# Mutating a nanobody against ribosomal protein L15

The target, bacterial 50S ribosomal protein L15: MPLHRRLPKRGFTNIFKKYYEIVNVEQLSRCAGIDPVTPEVMKDKGLIKKVGAVKILGVGELKESLSVHAHKFSKSAQAKIEKSGGKAVNL

The starting nanobody: QLQLVESGGGLVQAGGSLRLSCTASGSTDIMGWFRQGPGKEREFVAYIIVNLGTTYYADSVKGRFTISRDNAKNTLYLQMNSLKSEDTAVYYCAALSITDYYIESVWGKGTRVTVSS

Modelled complex:
Amino acid sequence: MPLHRRLPKRGFTNIFKKYYEIVNVEQLSRCAGIDPVTPEVMKDKGLIKKVGAVKILGVGELKESLSVHAHKFSKSAQAKIEKSGGKAVNL
Amino acid sequence: QLQLVESGGGLVQAGGSLRLSCTASGSTDIMGWFRQGPGKEREFVAYIIVNLGTTYYADSVKGRFTISRDNAKNTLYLQMNSLKSEDTAVYYCAALSITDYYIESVWGKGTRVTVSS
Repeated sequence: MPLHRRLPKRGFTNIFKKYYEIVNVEQLSRCAGIDPVTPEVMKDKGLIKKVGAVKILGVGELKESLSVHAHKFSKSAQAKIEKSGGKAVNL
Repeated sequence: QLQLVESGGGLVQAGGSLRLSCTASGSTDIMGWFRQGPGKEREFVAYIIVNLGTTYYADSVKGRFTISRDNAKNTLYLQMNSLKSEDTAVYYCAALSITDYYIESVWGKGTRVTVSS
């Protein structure tokens, strides 16, 4: 059943869950040693349930140097990835 | 605080066209349009997923309306063709933005579209 049938008051919160996957920077450590870290890699490592729009948020810390490919990065996520010697690559 | 400003509403004859605009004051992840006709509940019209470009339309407007976005201007458009009297409504822009800490969703004040016979 399409989500849009009943969207009267909250806008797009339910639609967001259909299209966006959230990964926090601390979770990216599971991808250590993989280059590049793509949404497909993130799915294989259990960070996301499906390959879709992936946004990386800055919760936690990351020590590994990773080339992270995602659709969006929060400001703090990009800073933390770069601080560890990695790269935030927008798809 | 994220704000949305709609424009482009007006009076148009049935069969005519109109283009609505909605400018966002900041970054958005999802944008779209809802409408509320006289005596009706607010209903979904269309949305776009900003970073993917994926669009989706209510059945009642499919093939007649086109949603699009100019990323450089943070501006969402709704091109409305083949307008019918049942398209008469206040059209609301809506958006969702995701931060590190919370999801922010906002509504515009609306722009009135009147379709005359």

The site includes a hydrophobic, largely aromatic patch formed by target Phe12, Ile15, Phe16, Tyr19 and Tyr20. Target Lys55 and Lys72 add positive charge, while target Ser74 and Ser76 offer hydrogen bonds. Numbering is sequential along each chain and follows no antibody scheme.

Nothing here is measured in a laboratory: both structures and outcomes are computed predictions. Each nanobody variant is compared with the parent sequence, the best design so far.

## 1. p.Tyr47Arg

Q: Binder Tyr47 rests against target Ile15 and Tyr19, hydrogen bonding to the latter. Is p.Tyr47Arg an improvement over the parent sequence?

A: No, it is a predicted step backward. No reliable binding pose emerges. Arginine probably substitutes poorly for a ring on this hydrophobic surface.

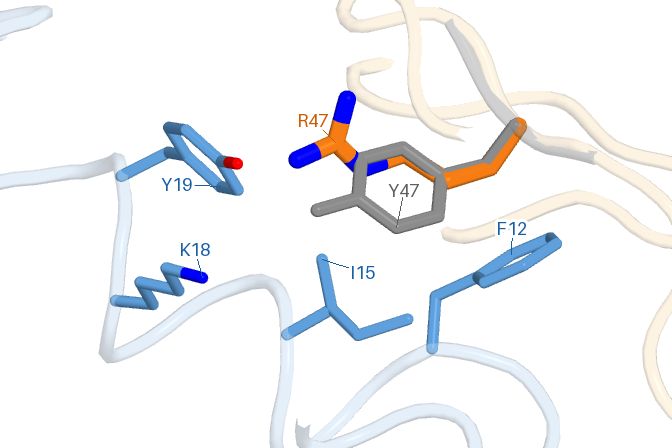
Mutation p.Tyr47Arg overlaid on the parent pose, with the old side chain gray, the new one orange, and target Phe12, Ile15, Lys18 and Tyr19 blue. Here and below, any dashes link polar atoms that lie close in one sampled model; the discussion ignores those that don't recur across predictions.

## 2. p.Ile30Glu

Q: Binder Ile30 nestles among target Phe12, Ile15, Phe16 and Tyr20. What is the impact of p.Ile30Glu?

A: Predicted binding strength decreases, and the pose becomes uncertain. Burying a carboxylate here likely strips away its water without supplying a charged partner.

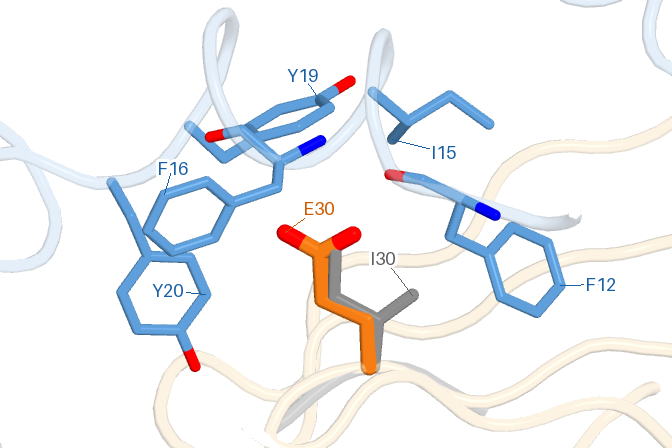
Mutation p.Ile30Glu overlaid on the parent pose, with target Phe12, Ile15, Phe16 and Tyr20.

## 3. p.Ile49Tyr

Q: Binder Ile49 lies against target Tyr19 and Tyr20. Does p.Ile49Tyr make a better binder?

A: No, a worse one is predicted, with no dependable placement. The larger ring may crowd the target tyrosines.

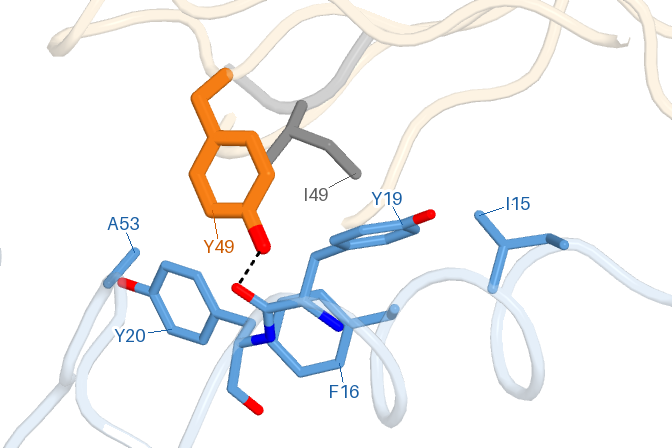
Mutation p.Ile49Tyr near target Tyr19 and Tyr20.

## 4. p.Thr54Arg + p.Asp100Pro

Q: Binder Thr54 touches target Tyr19, while binder Asp100 hydrogen bonds to target Ser74, Ser76 and the Gly58 backbone. How does p.Thr54Arg + p.Asp100Pro change binding?

A: It erodes predicted binding and leaves the contacts unresolved. Proline cannot reproduce aspartate's hydrogen bonds, though either mutation could be responsible.

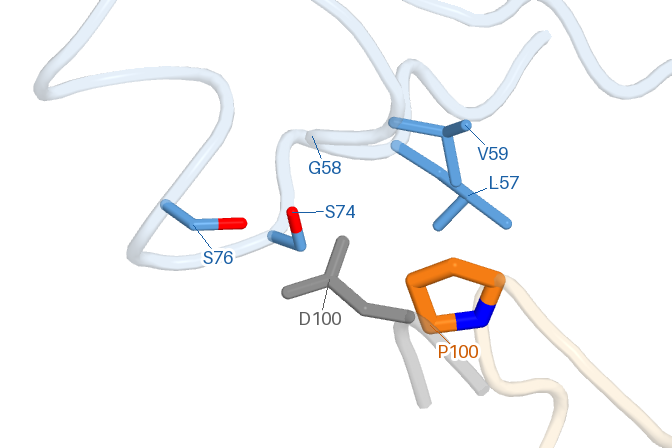
Mutation p.Asp100Pro overlaid on the parent pose, with target Gly58, Ser74 and Ser76.

## 5. p.Leu52Thr

Q: Binder Leu52 leans on target Ala53. Is p.Leu52Thr an improvement?

A: No, it is predicted to be on par, so the parent sequence stays. Thr52 makes no lasting contact. Binder Glu41 gains a salt bridge to target Lys9, while binder Asn51 and Thr54 stop packing against target Tyr20 and Tyr19, respectively. The leucine contact seems dispensable.

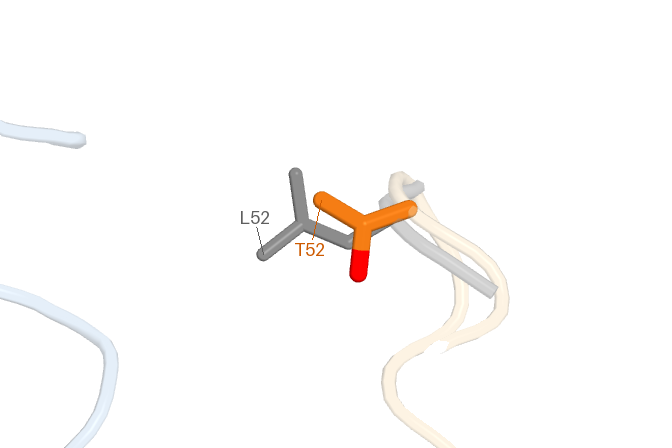
Mutation p.Leu52Thr, with the old binder overlaid on the new pose and no target residue near enough to draw.

## 6. p.Leu96His

Q: Binder Leu96 fits against target Phe12, Thr13 and Phe16. What does p.Leu96His do to binding strength?

A: Computed binding strength decreases, and no convincing complex forms. Histidine may be too polar beside these phenylalanines.

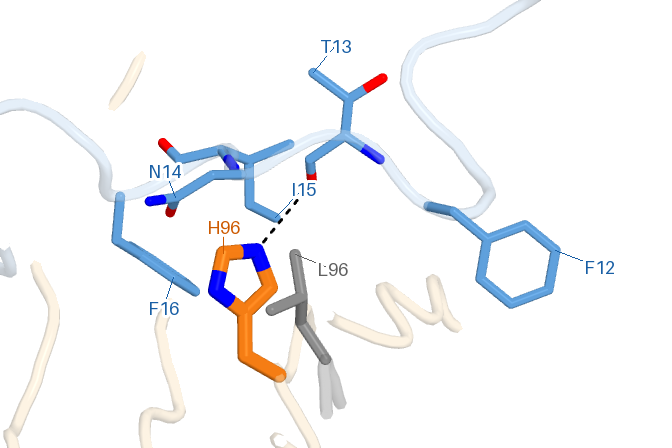
Mutation p.Leu96His beside target Phe12, Thr13 and Phe16.

## 7. p.Asn51Ser + p.Leu52Tyr

Q: Binder Asn51 touches target Tyr20 and Lys72, hydrogen bonding to the tyrosine, and binder Leu52 meets target Ala53. Does p.Asn51Ser + p.Leu52Tyr make a better binder?

A: No, it is modelled as a worse one, with an uncertain pose. Serine may be too short or tyrosine too bulky; their effects cannot be separated.

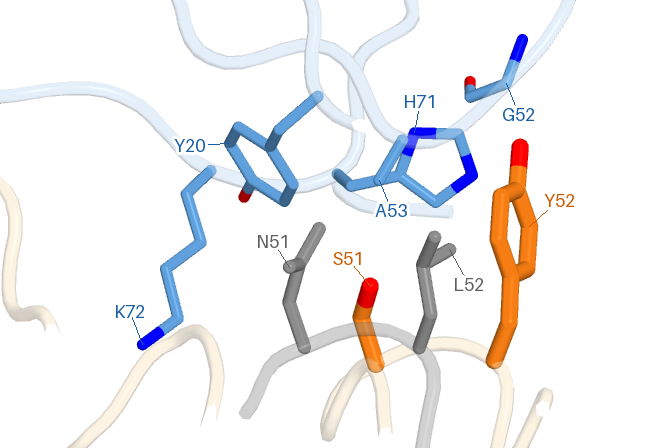
Mutations p.Asn51Ser + p.Leu52Tyr with target Tyr20, Ala53 and Lys72.

## 8. p.Asp29Met + p.Met31Tyr

Q: Binder Asp29 forms salt bridges with target Lys55 and Lys72 and a backbone hydrogen bond with target Tyr20. Binder Met31 grazes target Phe12. How does p.Asp29Met + p.Met31Tyr change binding?

A: It is expected to erode binding, and no trustworthy pose remains. Losing the charge that pairs with the lysines is a plausible cause, but the added tyrosine could also contribute.

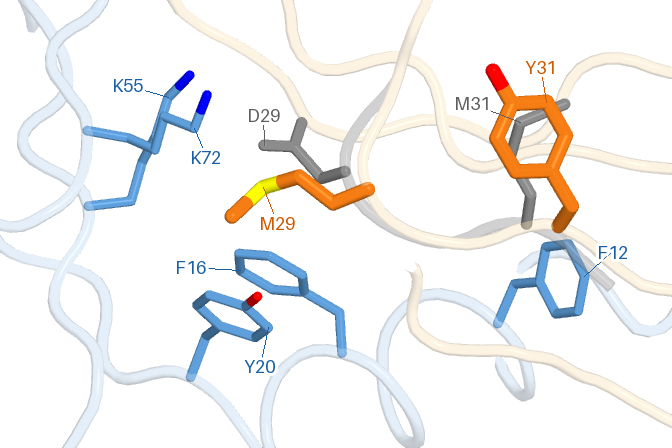
Mutations p.Asp29Met + p.Met31Tyr with target Phe12, Tyr20, Lys55 and Lys72.

## 9. p.Asp100Phe

Q: Binder Asp100 hydrogen bonds to target Gly58, Ser74 and Ser76. Does p.Asp100Phe improve on the parent sequence?

A: No, the prediction is a step backward, without a settled pose. This polar spot probably needs a hydrogen bond acceptor, which phenylalanine's side chain lacks.

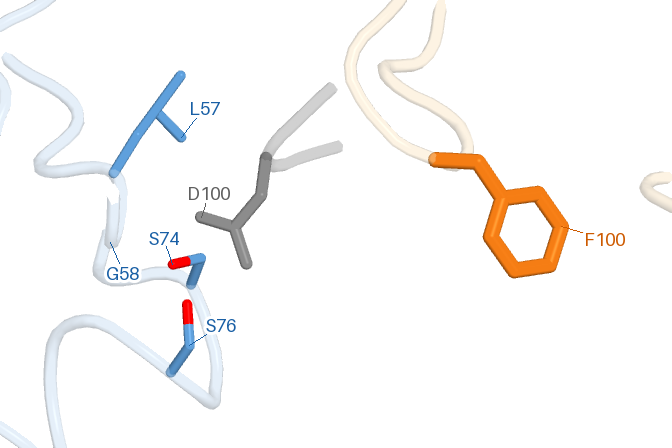
Mutation p.Asp100Phe overlaid on the parent pose, with target Gly58, Ser74 and Ser76.

## 10. p.Leu96Gln

Q: Binder Leu96 contacts target Phe12, Thr13 and Phe16. What is the impact of p.Leu96Gln?

A: Predicted binding strength falls, and the new contacts cannot be assigned. Flexible glutamine loses out as histidine does, suggesting that this position needs a nonpolar side chain.

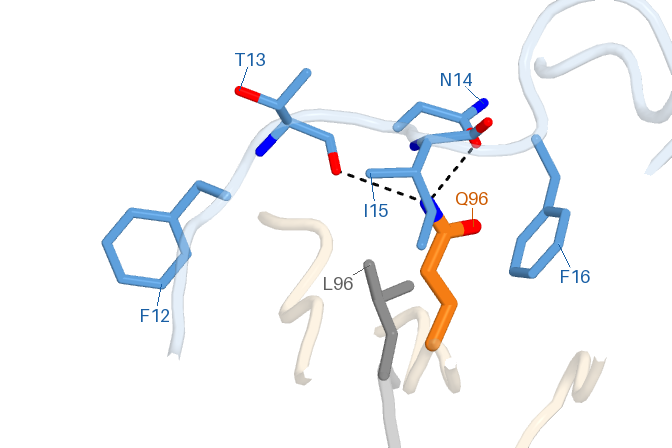
Mutation p.Leu96Gln beside target Phe12, Thr13 and Phe16.

## 11. p.Ile30Tyr

Q: Binder Ile30 sits among target Phe12, Ile15, Phe16 and Tyr20. Does p.Ile30Tyr make a better binder?

A: No, a worse one is predicted, and its placement is unreliable. Together with the glutamate result, this suggests a space suited to a compact hydrophobic residue.

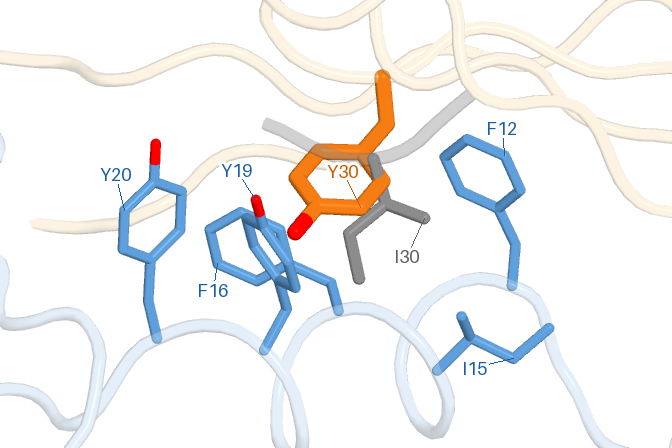
Mutation p.Ile30Tyr among target Phe12, Ile15, Phe16 and Tyr20.

## 12. p.Leu52Val

Q: Binder Leu52 touches target Ala53. How does p.Leu52Val change binding?

A: It erodes modelled binding and leaves the pose in doubt. The contacts do not explain this, since similarly shaped threonine is tolerated.

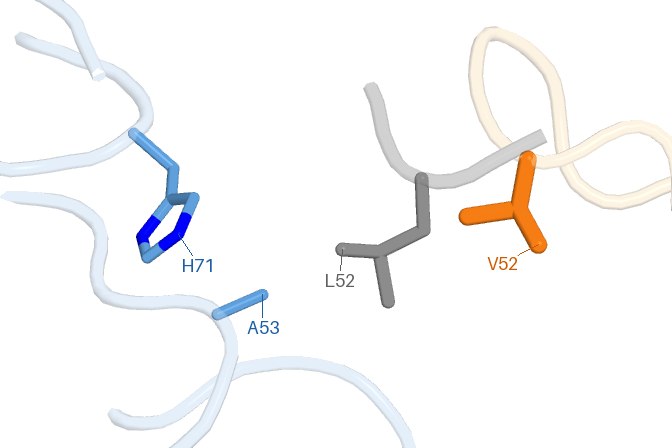
Mutation p.Leu52Val near target Ala53 and His71.

## 13. p.Leu52Asn + p.Tyr56Phe

Q: Binder Leu52 meets target Ala53, while binder Tyr56 has no consistent partner. Is p.Leu52Asn + p.Tyr56Phe an improvement?

A: No, it is computed to be on par and is not kept. Neither new residue holds a contact, and binder Asp29 and Thr54 lose packing against target Lys72 and Tyr19, respectively. Again, leucine appears replaceable by a small polar residue.

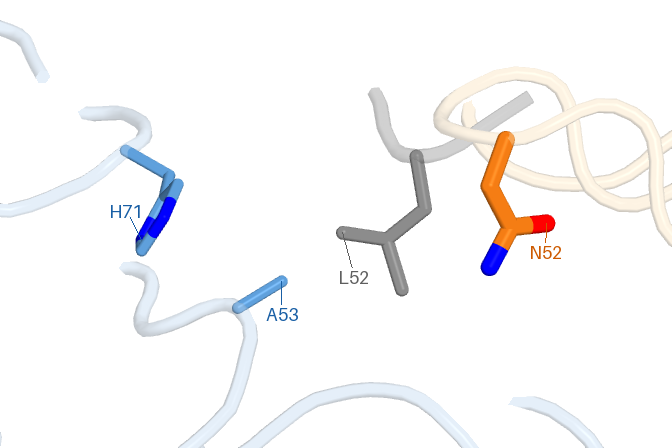
Mutation p.Leu52Asn near target Ala53 and His71.

## 14. p.Thr99Asp

Q: Binder Thr99 only brushes target Leu57. What does p.Thr99Asp do to binding strength?

A: Predicted binding strength increases greatly, and this variant becomes the parent sequence. Asp99 merely skims target Leu57 and Ser74. Binder Asp29 gains packing against target Lys55, as binder Asp100 does against target Gly58. Binder Asn51 lets go of target Tyr20, and binder Ile98 loses its packing against target Lys55.

These shifts do not readily explain so large a gain. The added negative charge may complement the lysine-rich target.

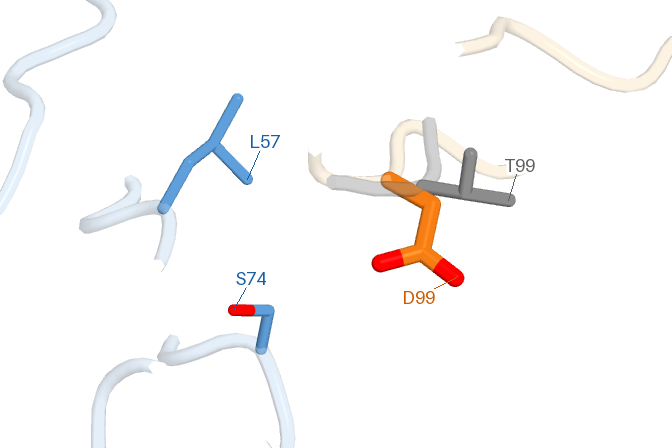
Mutation p.Thr99Asp beside target Leu57 and Ser74.

## 15. p.Asn51Asp + p.Ile103Leu

Q: Binder Asn51 now touches target Lys72 and hydrogen bonds to the target His71 backbone, while binder Ile103 has no stable contact. Does p.Asn51Asp + p.Ile103Leu make a better binder?

A: Yes, a far better one is predicted, and both mutations are carried forward. Asp51 forms a salt bridge with target Lys72, hydrogen bonds to target Tyr20 through backbone and side chain, and lies against both residues and target His71. Leu103 just reaches target Thr13. The new charge pair is a plausible contributor, but neither mutation is tested alone.

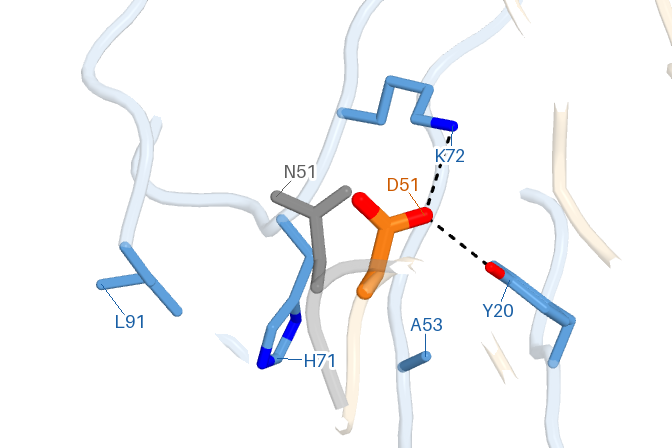
Mutation p.Asn51Asp with target Tyr20, His71 and Lys72.

## 16. p.Ile98Arg

Q: Binder Ile98 rests on target Phe16 and makes a backbone hydrogen bond to target Lys55. How does p.Ile98Arg change binding?

A: It boosts predicted binding and joins the parent sequence. Arg98 keeps both interactions and adds packing against target Leu57. Binder Phe34 and Phe44 gain contacts with target Lys9 and Pro8, respectively. Arginine forms no salt bridge here, so its long hydrocarbon stem may matter more than its charge.

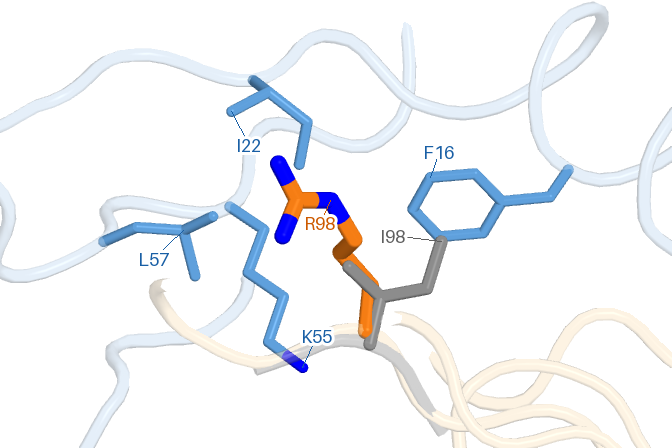
Mutation p.Ile98Arg with target Phe16, Lys55 and Leu57.

## 17. p.Val50Met

Q: Binder Val50 makes only glancing contact with target Tyr20 and Lys72. Is p.Val50Met an improvement?

A: No, it is a large predicted step backward. Met50 has no steady partner. Binder Leu103 settles against target Thr13, but binder Asp51 loses its backbone hydrogen bond to target Tyr20. A larger side chain may displace the neighbouring binder backbone.

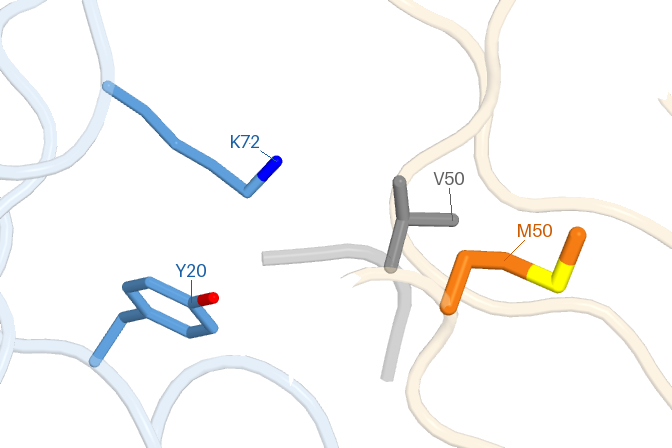
Mutation p.Val50Met near target Tyr20 and Lys72.

## 18. p.Val50Ile

Q: Binder Val50 lightly touches target Tyr20 and Lys72. What is the impact of p.Val50Ile?

A: Predicted binding strength drops sharply. Ile50 holds no contact, and binder Asp51 again loses its backbone hydrogen bond to target Tyr20. Binder Phe34 trades target Lys9 for Gly11, while binder Leu103 and Trp107 gain target Thr13 and Gly11, respectively. Even one extra carbon seems enough to disturb this binder loop.

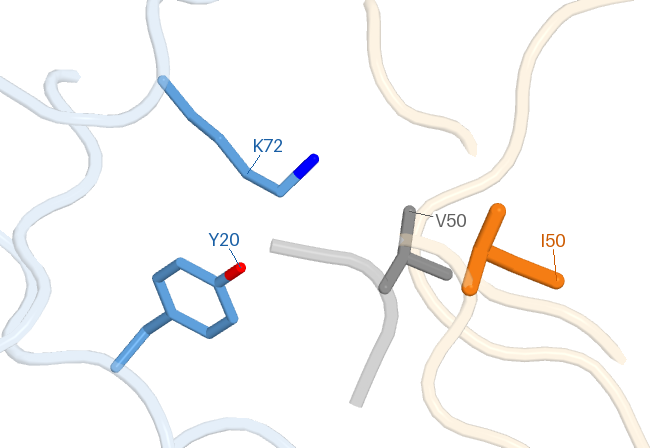
Mutation p.Val50Ile near target Tyr20 and Lys72.

## The resulting design

The best design carries p.Asn51Asp + p.Ile98Arg + p.Thr99Asp + p.Ile103Leu. It is predicted to bind far better than the starting nanobody, with a confidently modelled interface.

Its sequence: QLQLVESGGGLVQAGGSLRLSCTASGSTDIMGWFRQGPGKEREFVAYIIVDLGTTYYADSVKGRFTISRDNAKNTLYLQMNSLKSEDTAVYYCAALSRDDYYLESVWGKGTRVTVSS

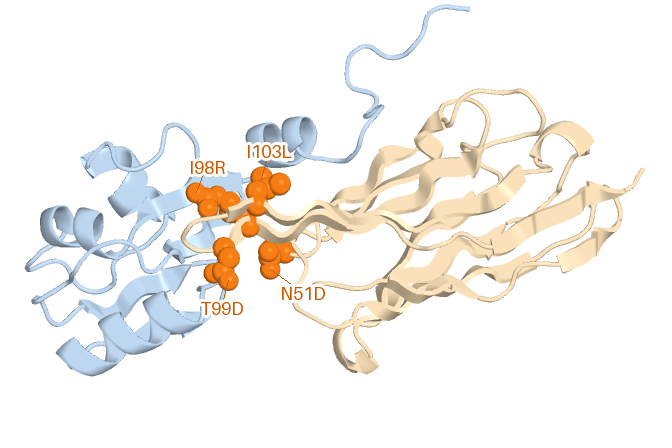
The whole final complex, with the target pale blue, the binder pale orange and side chains that differ from the start as orange spheres.

## What this target wants from a binder

The predictions favor a closely fitted hydrophobic surface over the target's aromatic patch, supplied by binder Ile30, Tyr47, Ile49 and Leu96. Beside it, binder Arg98 is long enough to span target Phe16 and Leu57.

They also favor well-placed acidic side chains. Binder Asp29 pairs with target Lys55 and Lys72, and binder Asp51, introduced together with Leu103, also pairs with target Lys72. Binder Asp100 hydrogen bonds to target Gly58, Ser74 and Ser76, while binder Asp99 helps despite little direct contact.

In the binder, the predictions argue against charge at positions 30 and 47, aromatic bulk at 30 and 49, polar residues at 96, and removing the carboxylate at 100. Position 52 tolerates small polar residues without benefit, but not valine. Position 50 is best left as valine: it hardly meets the target, yet both larger replacements cost a neighbouring hydrogen bond and sharply weaken predicted binding.